# Antibody variants against the pneumococcal protein SP70585_0254

The starting design was an antibody Fv that found no settled position on its target, the UPF0473 protein SP70585_0254 of Streptococcus pneumoniae. Every structure and outcome described here was computed rather than measured.

Target sequence: MSHDHNHDHEERELITLVDEQGNETLFEILLTIDGKEEFGKNYVLLVPVNAEEDEDGQVEIQAYSFIENEDGTEGELQPIPEDSEDEWNMIEEVFNSFMEE

Starting design: VH: QVQLVQSGAEVKKPGASVKVSCKASGYSLGAYAINWMRQAPGQGLEWMGWIRKFYDKTTYADKFQGRVTFTLDTSISTAYMELSRLRSDDTAVYYCARDSKFYRSGGEYAIWGQGTLVTVSS VL: DVVMTQSPLSLPVTLGQPASISCRSSQSLLHSDGKNMLHWYLQKPGQSPQLLIYEASNRDSGVPDRFSGSGSGTDFTLKISRVEAEDVGVYYCMQSIQSPLTFGQGTKLEIK

The predicted pose of the binder on its target:
């Protein structure tokens, strides 16, 4: 893999999610959001590793919440309720700012 | 409160170009895909394509490839559609529409602009 | 291109009675994630289209519960349990499974 030898290149942060059927999908962590003060939890935005291979040009961004464990590791990813308007507005604002760089 | 407000009606001659603006308010423009549709008088809806800032994706329906250009100016929260080499059968109301979900383009257009009539006549 | 065929194209209905609109696609609209990429819109006279049903069966926010969508694959139905005067307009189905996105021809609902 040509990217494995580039020490100056930033490494992608990756995570594997497992669905109810046991299928594994590899995701790139696009960004994380510290929401502890406002919402009591953190957030992560994920993009499937093969996003560029979507034949319809659609790229699905997924967002989850989590709470850090006592030992500083990330807790389990939880869905964000679709009607949690304040959380989604915050995530949208952060994502849009991220995209403007 | 989320709104898309389009520029006013235009009258053009065949062979000219038209640029329709679509100003977004109440949300961050770059977070959602903007789709463009048109509707000829008395006819159904026709999809022209979409643009999204994320990964700089733009898709044009084959019918319009080479004649249409979509752009975004996020500093003024405005999307643009420019159609060149106009013909009389380009006479239509042009709509911009936003997906209901910020995190992907799925064809669920919950927010539409009010429409812009473009009339092409000699 | 995915061809979307609506039936009927003209639908006169007595106020307070049910209405049903069929939409068929030339190929399956079932995405690999399990969602049917089929959406219903209403265009009231002189207005922009408005979303009614997304992903075959989910009502958009603020849409009255007298509207319901059903179906999967290639065969979809929009039902209005009791037609009201404000329901007059043209109903479109639209697929988003593949480019180009395509609409049905429209079904004009009128009060008899």
């Amino acid at each position: 893999m040509s990217h494995d030898h580039n020490h100056d290149h930033e490494e992608r942060e990756l995570i594997t999610l497992v669905d109810e059927q046991g299928n594994e999908t590899l995701f790139e962590i696009l960004l994380t959001i510290d929401g502890k003060e406002e919402f009591g939890k953190n957030y992560v935005l994920l993009v499937p590793v093969n996003a560029e291979e979507d034949e319809d040009g659609q790229v699905e961004i997924q967002a989850y919440s989590f709470i850090e464990n006592e030992d500083g590791t990330e807790g389990e990813l939880q869905p964000i309720p679709e009607d949690s308007e304040d959380e989604w507005n915050m995530i949208e604002e952060v994502f849009n700012s991220f995209m403007e760089e | 409160q989320v709104q898309l407000v389009q520029s006013g009606a235009e009258v053009k001659k065949p062979g000219a170009s038209v640029k329709v603006s679509c100003k977004a308010s109440g949300y961050s423009l770059g977070a959602y895909a903007i789709n463009w549709m048109r509707q000829a008088p008395g006819q159904g809806l026709e999809w022209m394509g979409w643009i999204r800032k994320f990964y700089d994706k733009t898709t044009y329906a084959d019918k319009f490839q080479g004649r249409v250009t979509f752009t975004l100016d996020t500093s003024i929260s405005t999307a643009y559609m420019e159609l060149s080499r106009l013909r009389s059968d380009d006479t239509a109301v042009y709509y911009c529409a936003r997906d209901s979900k910020f995190y992907r383009s799925g064809g669920e257009y919950a927010i539409w602009g009010q429409g812009t009539l473009v009339t092409v006549s000699s | 291109d995915v061809v979307m065929t609506q039936s009927p194209l003209s639908l006169p209905v007595t106020l307070g009675q049910p209405a049903s609109i069929s939409c068929r696609s030339s190929q399956s609209l079932l995405h690999s994630d399990g969602k049917n990429m089929l959406h219903w819109y209403l265009q009231k006279p002189g207005q922009s289209p408005q979303l009614l049903i997304y992903e075959a069966s989910n009502r958009d926010s603020g849409v009255p519960d007298r509207f319901s969508g059903s179906g999967s694959g290639t065969d979809f139905t929009l039902k209005i349990s009791r037609v009201e005067a404000e329901d007059v307009g043209v109903y479109y189905c639209m697929q988003s499974i593949q480019s180009p996105l395509t609409f049905g021809q429209g079904t004009k609902l009128e009060i008899k």

Numbering runs sequentially along each chain, with no antibody scheme applied. Antibody residues carry the prefix VH or VL, and all others belong to the target. Each variant was built on, and compared with, the best design up to that point, called the parent.

## CDR-H1 and the light-chain loops

The predicted outcome of VH S28A for engagement of the target was an improvement. The Fv now took a defined position, with this CDR-H1 alanine against M99 and E100 on a target helix and its backbone hydrogen-bonded to N96. A methyl group plausibly suited the neighbouring methionine better than a hydroxyl did. This variant became the parent.

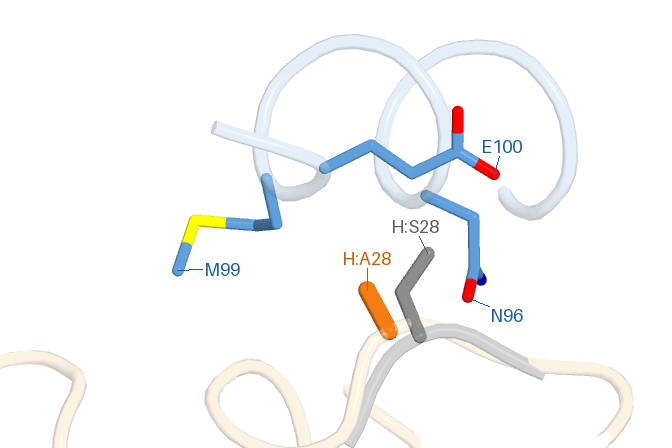
VH S28A beside target N96, M99 and E100, with the old side chain in gray, the new in orange and target residues in blue. Only one of the repeated predictions is pictured each time, with dashes for its possible hydrogen bonds; the discussion ignores those that don't recur across predictions.

With VL S99N, binding was likely to be slightly better. The serine in CDR-L3 had only grazed target loop residue D56, whereas the longer asparagine rested against it. Elsewhere, VH Y32 gained packing on E92. The substitution was kept.

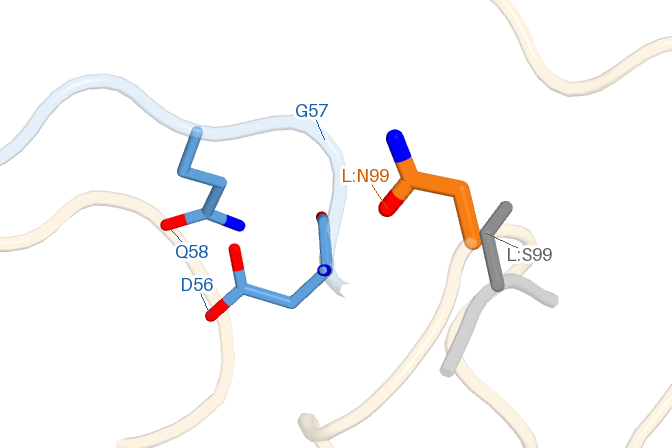
VL S99N with target D56, G57 and Q58.

VH A31W, compared with the parent, was predicted to reduce affinity sharply. The CDR-H1 alanine had nestled against F95, N96 and M99 on the helix, and with tryptophan no reliable pose emerged. There was probably no room for so large a ring.

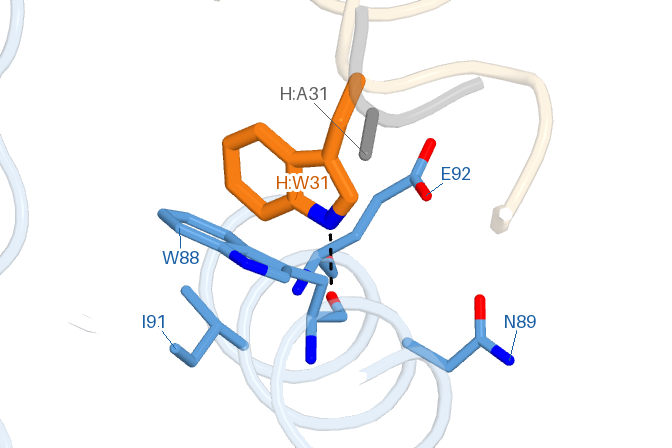
VH A31W with target W88, N89, I91 and E92, the old binder overlaid on the new pose.

Modelled binding with VH A31G worsened greatly, and the pose again became uncertain. Glycine could hardly have crowded the helix, but it removed a packing methyl group and may have loosened the loop. Together, the two variants suggested that this position needed a side chain, but a small one. Alanine stayed.

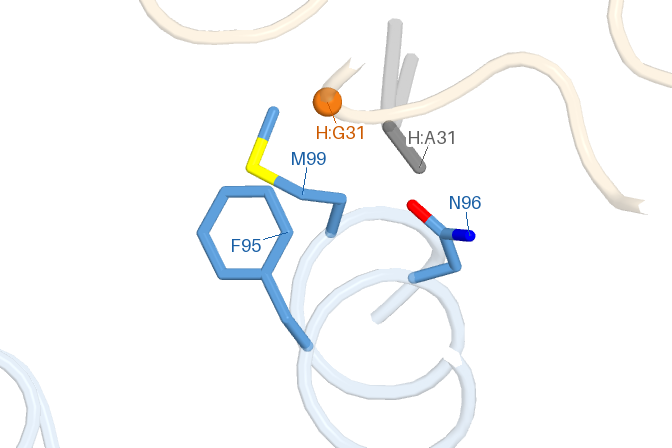
VH A31G with target F95, N96 and M99.

The computed outcome of VL K35N was a loss. The CDR-L1 lysine had formed a salt bridge with target E82, which the shorter, neutral asparagine scarcely reached. Several VH contacts shifted too, but the missing charge pair was the simplest explanation on so acidic a target. Lysine was retained.

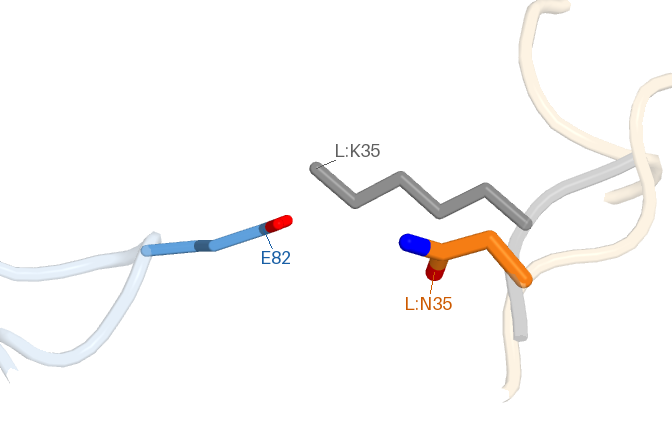
VL K35N with target E82.

## CDR-H2 and the light-chain rim

With VH F54L/VL N99S, binding was likely to be far poorer. The CDR-H2 phenylalanine had lain in a hydrophobic patch of target L30, V47, I61 and M99, and the asparagine against D56. Replacing both left no dependable pose. Lost packing at either site could have contributed, and this variant could not separate them. Neither substitution was kept.

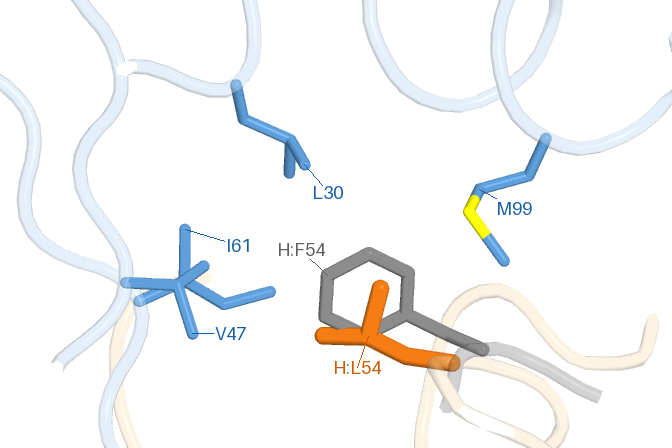
VH F54L with target L30, V47, I61 and M99.

VL M37R was predicted to roughly preserve the parent's affinity. The CDR-L1 methionine had made no lasting contact, and arginine only brushed E60, without a salt bridge. VH Y55 gained contacts while VH Y32 lost some. Simply placing a positive charge near an acid seemed insufficient, and the parent stood.

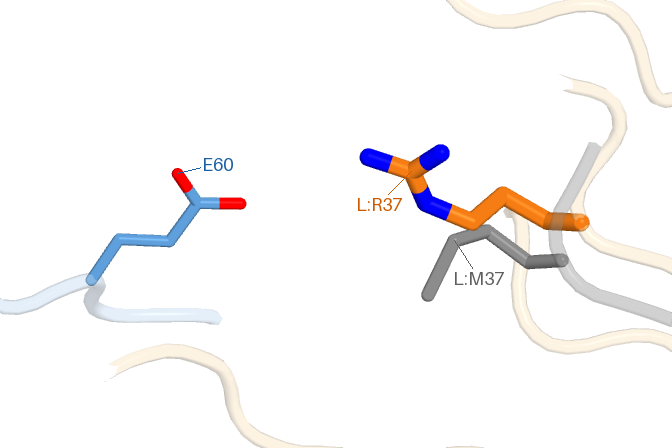
VL M37R with target E60.

Predicted binding with VH Y55R/VL S96R worsened slightly. VH R55 turned a hydrogen bond with target E28 into a salt bridge and still lay against V47. VL R96 paired with D56, which serine had hardly reached, and hydrogen-bonded to Q58. However, CDR-H1 lost two hydrogen bonds to N96 and some packing on M99, so the new charge pairs may have come at the expense of the fit on the helix. The pair was dropped.

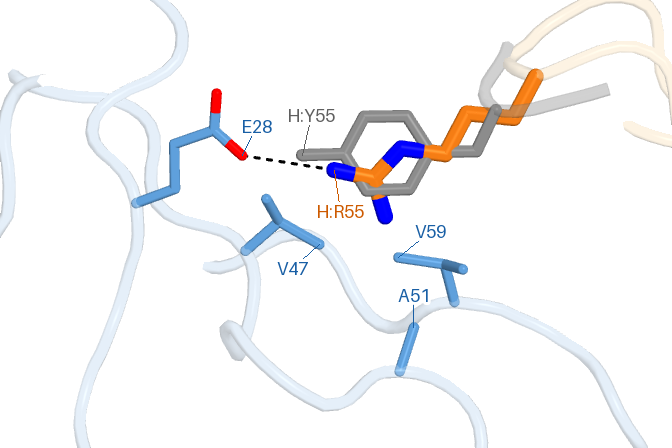
VH Y55R with target E28, V47, A51 and V59.

## CDR-H3 and the target loop around I61

The predicted outcome of VH Y103F was a large loss. The tyrosine had leaned on target I61 and W88 and shared a backbone hydrogen bond with I61. Removing just its hydroxyl left the Fv without a clear position. That group had no identified partner, so the contacts did not explain the result. Tyrosine stayed.

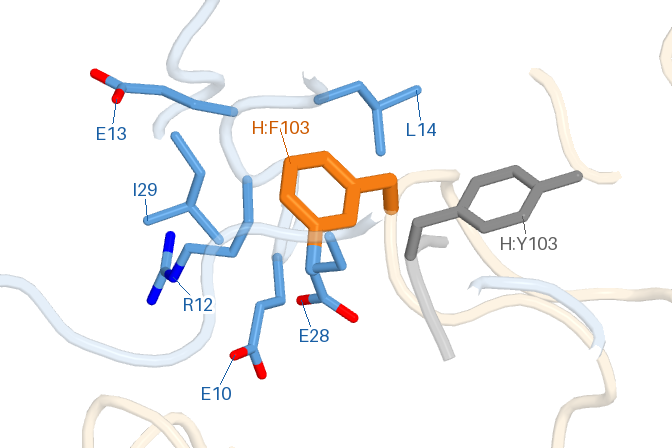
VH Y103F with target E10, R12, E13, L14, E28 and I29, the old binder overlaid on the new pose.

With VH R104H, binding was likely to be poorer. Arginine had only skimmed target E60, and histidine held no steady contact. VH Y32 also lost its hydrogen bond to N96, although CDR-H2 gained contacts at A51 and E52. Arginine, which was retained, may have offered longer-range attraction to the acidic surface.

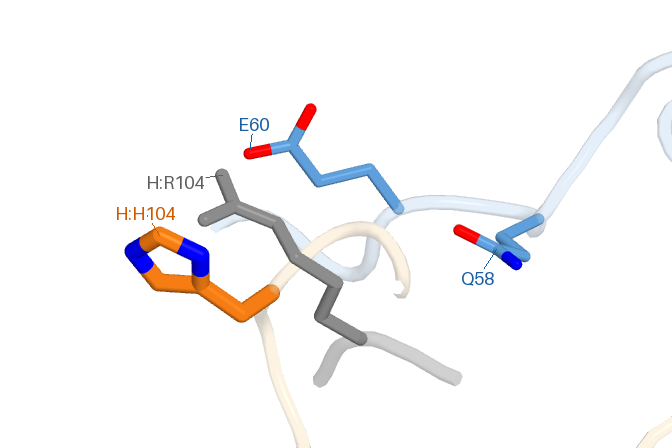
VH R104H with target Q58 and E60.

VH G106S, set against the parent, was predicted to reduce affinity. Glycine's faint contact with target Q58 disappeared. Despite gains in CDR-H2, VH F102 came away from I61 and I91, and VH Y32 lost its bond to N96. Glycine perhaps allowed a loop shape that serine disfavored, and it remained in place.

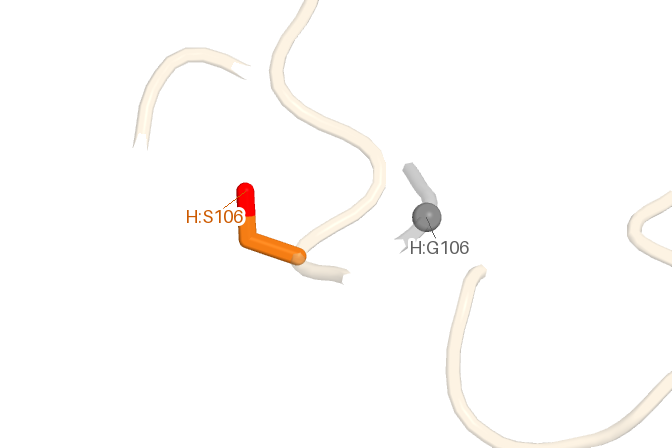
VH G106S, with no target residue near enough to be drawn.

Modelled binding with VH K101L/F102I improved greatly, and the pose shifted. The lysine had lacked a stable partner, whereas VH L101 made a backbone-to-backbone hydrogen bond with target I61. VH I102 kept the phenylalanine's packing on I61 and F95 but gave up I91 and E92. In CDR-H1, backbone bonding to N96 passed from VH A28 to VH G30 and VH A31, while VH R52 settled against G57.

Since the new bond to I61 used main-chain atoms, the two aliphatic side chains probably helped by reseating the loop. Neither was tested alone, so the credit belonged to the pair. This variant became the parent.

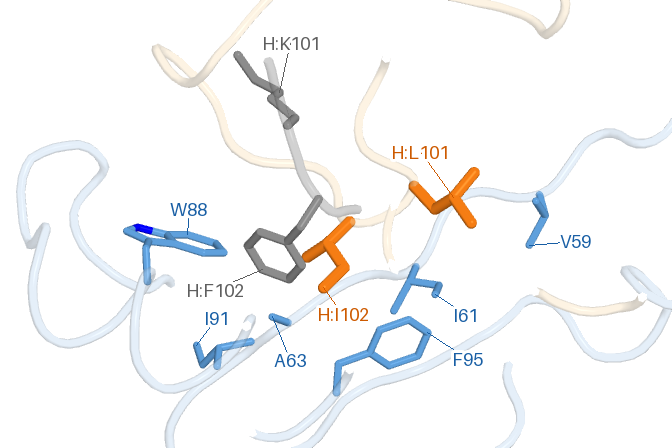
VH K101L/F102I with target V59, I61, A63, W88, I91 and F95, the old binder overlaid on the new pose.

## CDR-H2 and the hydrophobic patch

The computed outcome of VH R52W/F54L was a large loss. The arginine had hydrogen-bonded to the backbone of target G57 and lain along G57 and V59. The phenylalanine had touched L30, V47, V59, I61, F95 and M99. With both replaced, no convincing pose remained, and the pair was discarded.

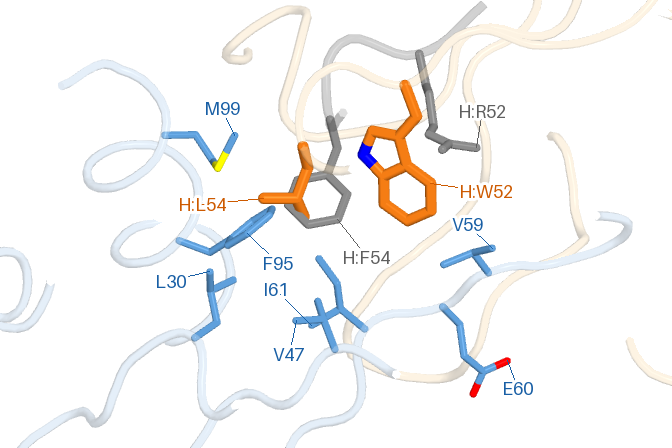
VH R52W/F54L with target L30, V47, V59, E60, I61, F95 and M99.

With VH F54L alone, binding was likely to be comparable. Leucine reached only V59 and M99, and CDR-H1 lost hydrogen bonds to N96 and E92, yet a smaller hydrophobic residue apparently sufficed in this parent. That pointed to VH R52W, alone or in combination, as the source of the preceding loss, perhaps because tryptophan could not reproduce arginine's fit against the target loop. The parent kept its phenylalanine.

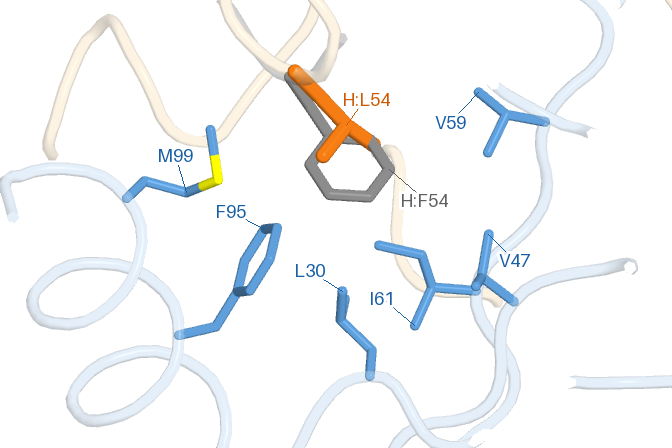
VH F54L with target L30, V47, V59, I61, F95 and M99.

## Around the target's glutamates

VH Y32L, compared with the parent, was predicted to reduce affinity severely. The CDR-H1 tyrosine had both rested on and hydrogen-bonded to helix residue E92. Leucine offered neither a flat ring nor a hydroxyl, which may explain why the Fv could no longer be placed reliably. Tyrosine was retained.

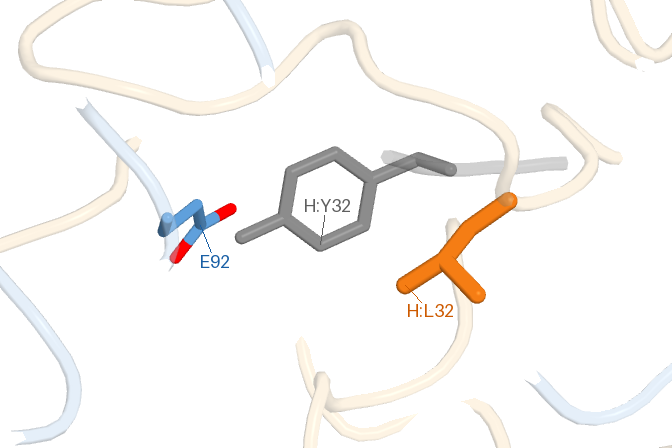
VH Y32L with target E92.

Predicted binding with VH Y103H worsened greatly. Histidine kept the packing on target E60 and the backbone bond with I61, and even added a hydrogen bond to E60 and contact with Q62. Farther off, VH Y27 and VH A28 gained contacts while VH Y32, VH R52 and VH K57 lost some. As with phenylalanine, the local contacts did not account for the preference for tyrosine, which stayed.

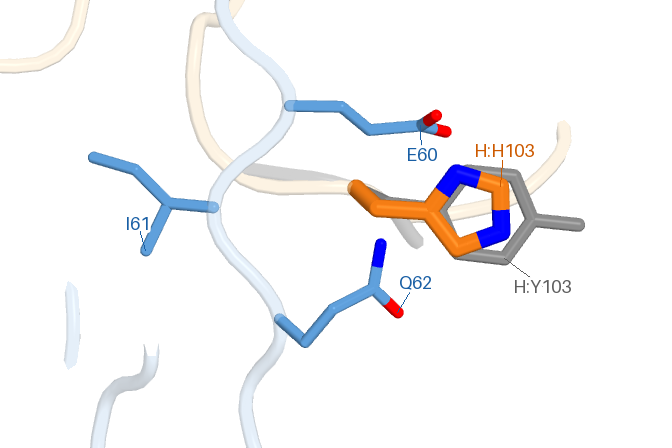
VH Y103H with target E60, I61 and Q62.

The modelled outcome of VL D33N was essentially no change. The CDR-L1 aspartate had no regular partner, and asparagine only grazed target D19 and E60. VL K35 gained a salt bridge with E60, but VH E108 came close to that same acid, and CDR-H2 lost contacts with the target loop. These effects may have cancelled, and the substitution was not carried forward.

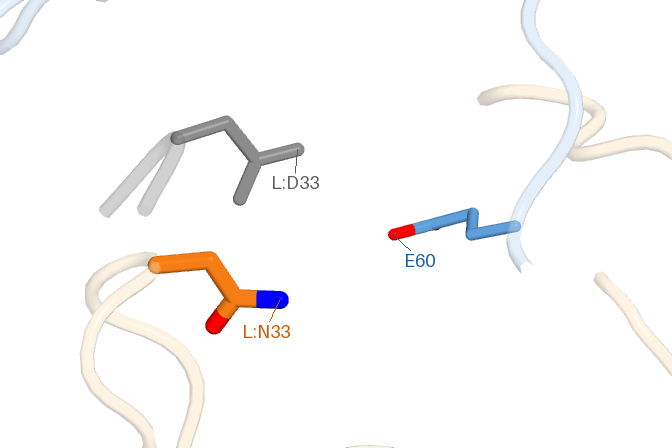
VL D33N with target E60, the old binder overlaid on the new pose.

With VH R104F, binding was likely to be far poorer. In this parent the arginine was well engaged, forming a salt bridge with target E85, hydrogen-bonding to the backbone of E82 and lying against W88. Phenylalanine could supply neither polar interaction, and no trustworthy pose was found. Together with the histidine variant, this suggested a need for a long, positively charged side chain.

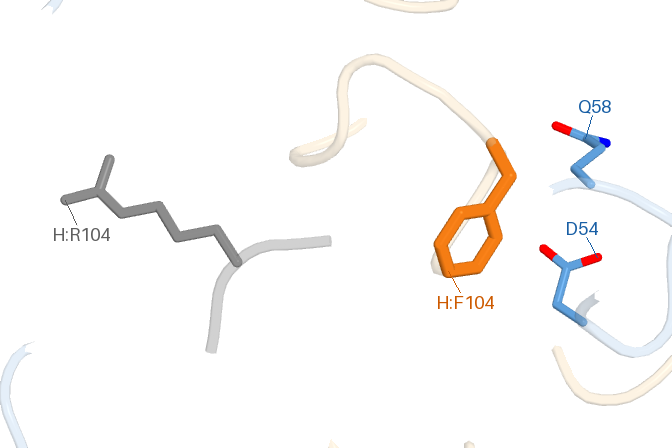
VH R104F with target D54 and Q58, the old binder overlaid on the new pose.

## The interface as a whole

The best design of the series carried VH S28A/K101L/F102I and VL S99N. Its predicted binding ranked far above that of the start, and its modelled interface was well defined.

Final design: VH: QVQLVQSGAEVKKPGASVKVSCKASGYALGAYAINWMRQAPGQGLEWMGWIRKFYDKTTYADKFQGRVTFTLDTSISTAYMELSRLRSDDTAVYYCARDSLIYRSGGEYAIWGQGTLVTVSS VL: DVVMTQSPLSLPVTLGQPASISCRSSQSLLHSDGKNMLHWYLQKPGQSPQLLIYEASNRDSGVPDRFSGSGSGTDFTLKISRVEAEDVGVYYCMQSIQNPLTFGQGTKLEIK

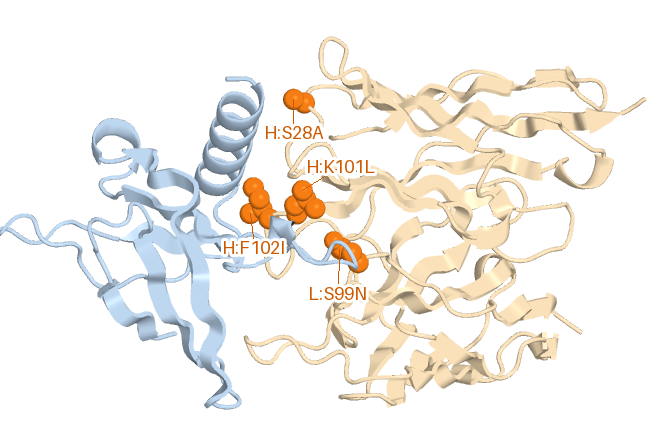
The whole final complex, with the target in pale blue, the binder in pale orange and the side chains that differ from the start as orange spheres.

What did this target want from a binder? The predictions favored a hold on both the helix spanning E92 to M99 and the loop from E55 to I61. Against the helix, they favored alanine at VH 28 and VH 31, with the CDR-H1 backbone close enough to bond to N96, and tyrosine at VH 32 for E92. The hydrophobic patch took a nonpolar residue at VH 54, where phenylalanine made the broadest contact and leucine was tolerated in the final background.

Along the target loop, the predictions favored arginine at VH 52, asparagine by a small margin at VL 99, and leucine, isoleucine and tyrosine at VH 101 to 103, whose backbone paired with I61. At the acidic edge, they favored arginine at VH 104 and lysine at VL 35, reaching E85 and E82 respectively.

They disfavored tryptophan or glycine at VH 31, leucine at VH 32, even close aromatic substitutes for VH Y103, serine in place of VH G106, and removal of either positive charge at that edge. Extra arginines elsewhere brought no predicted gain, even when they formed salt bridges. Acidic as this target was, the models favored positive charge only at particular positions, around a closely fitted core of nonpolar packing and backbone hydrogen bonds.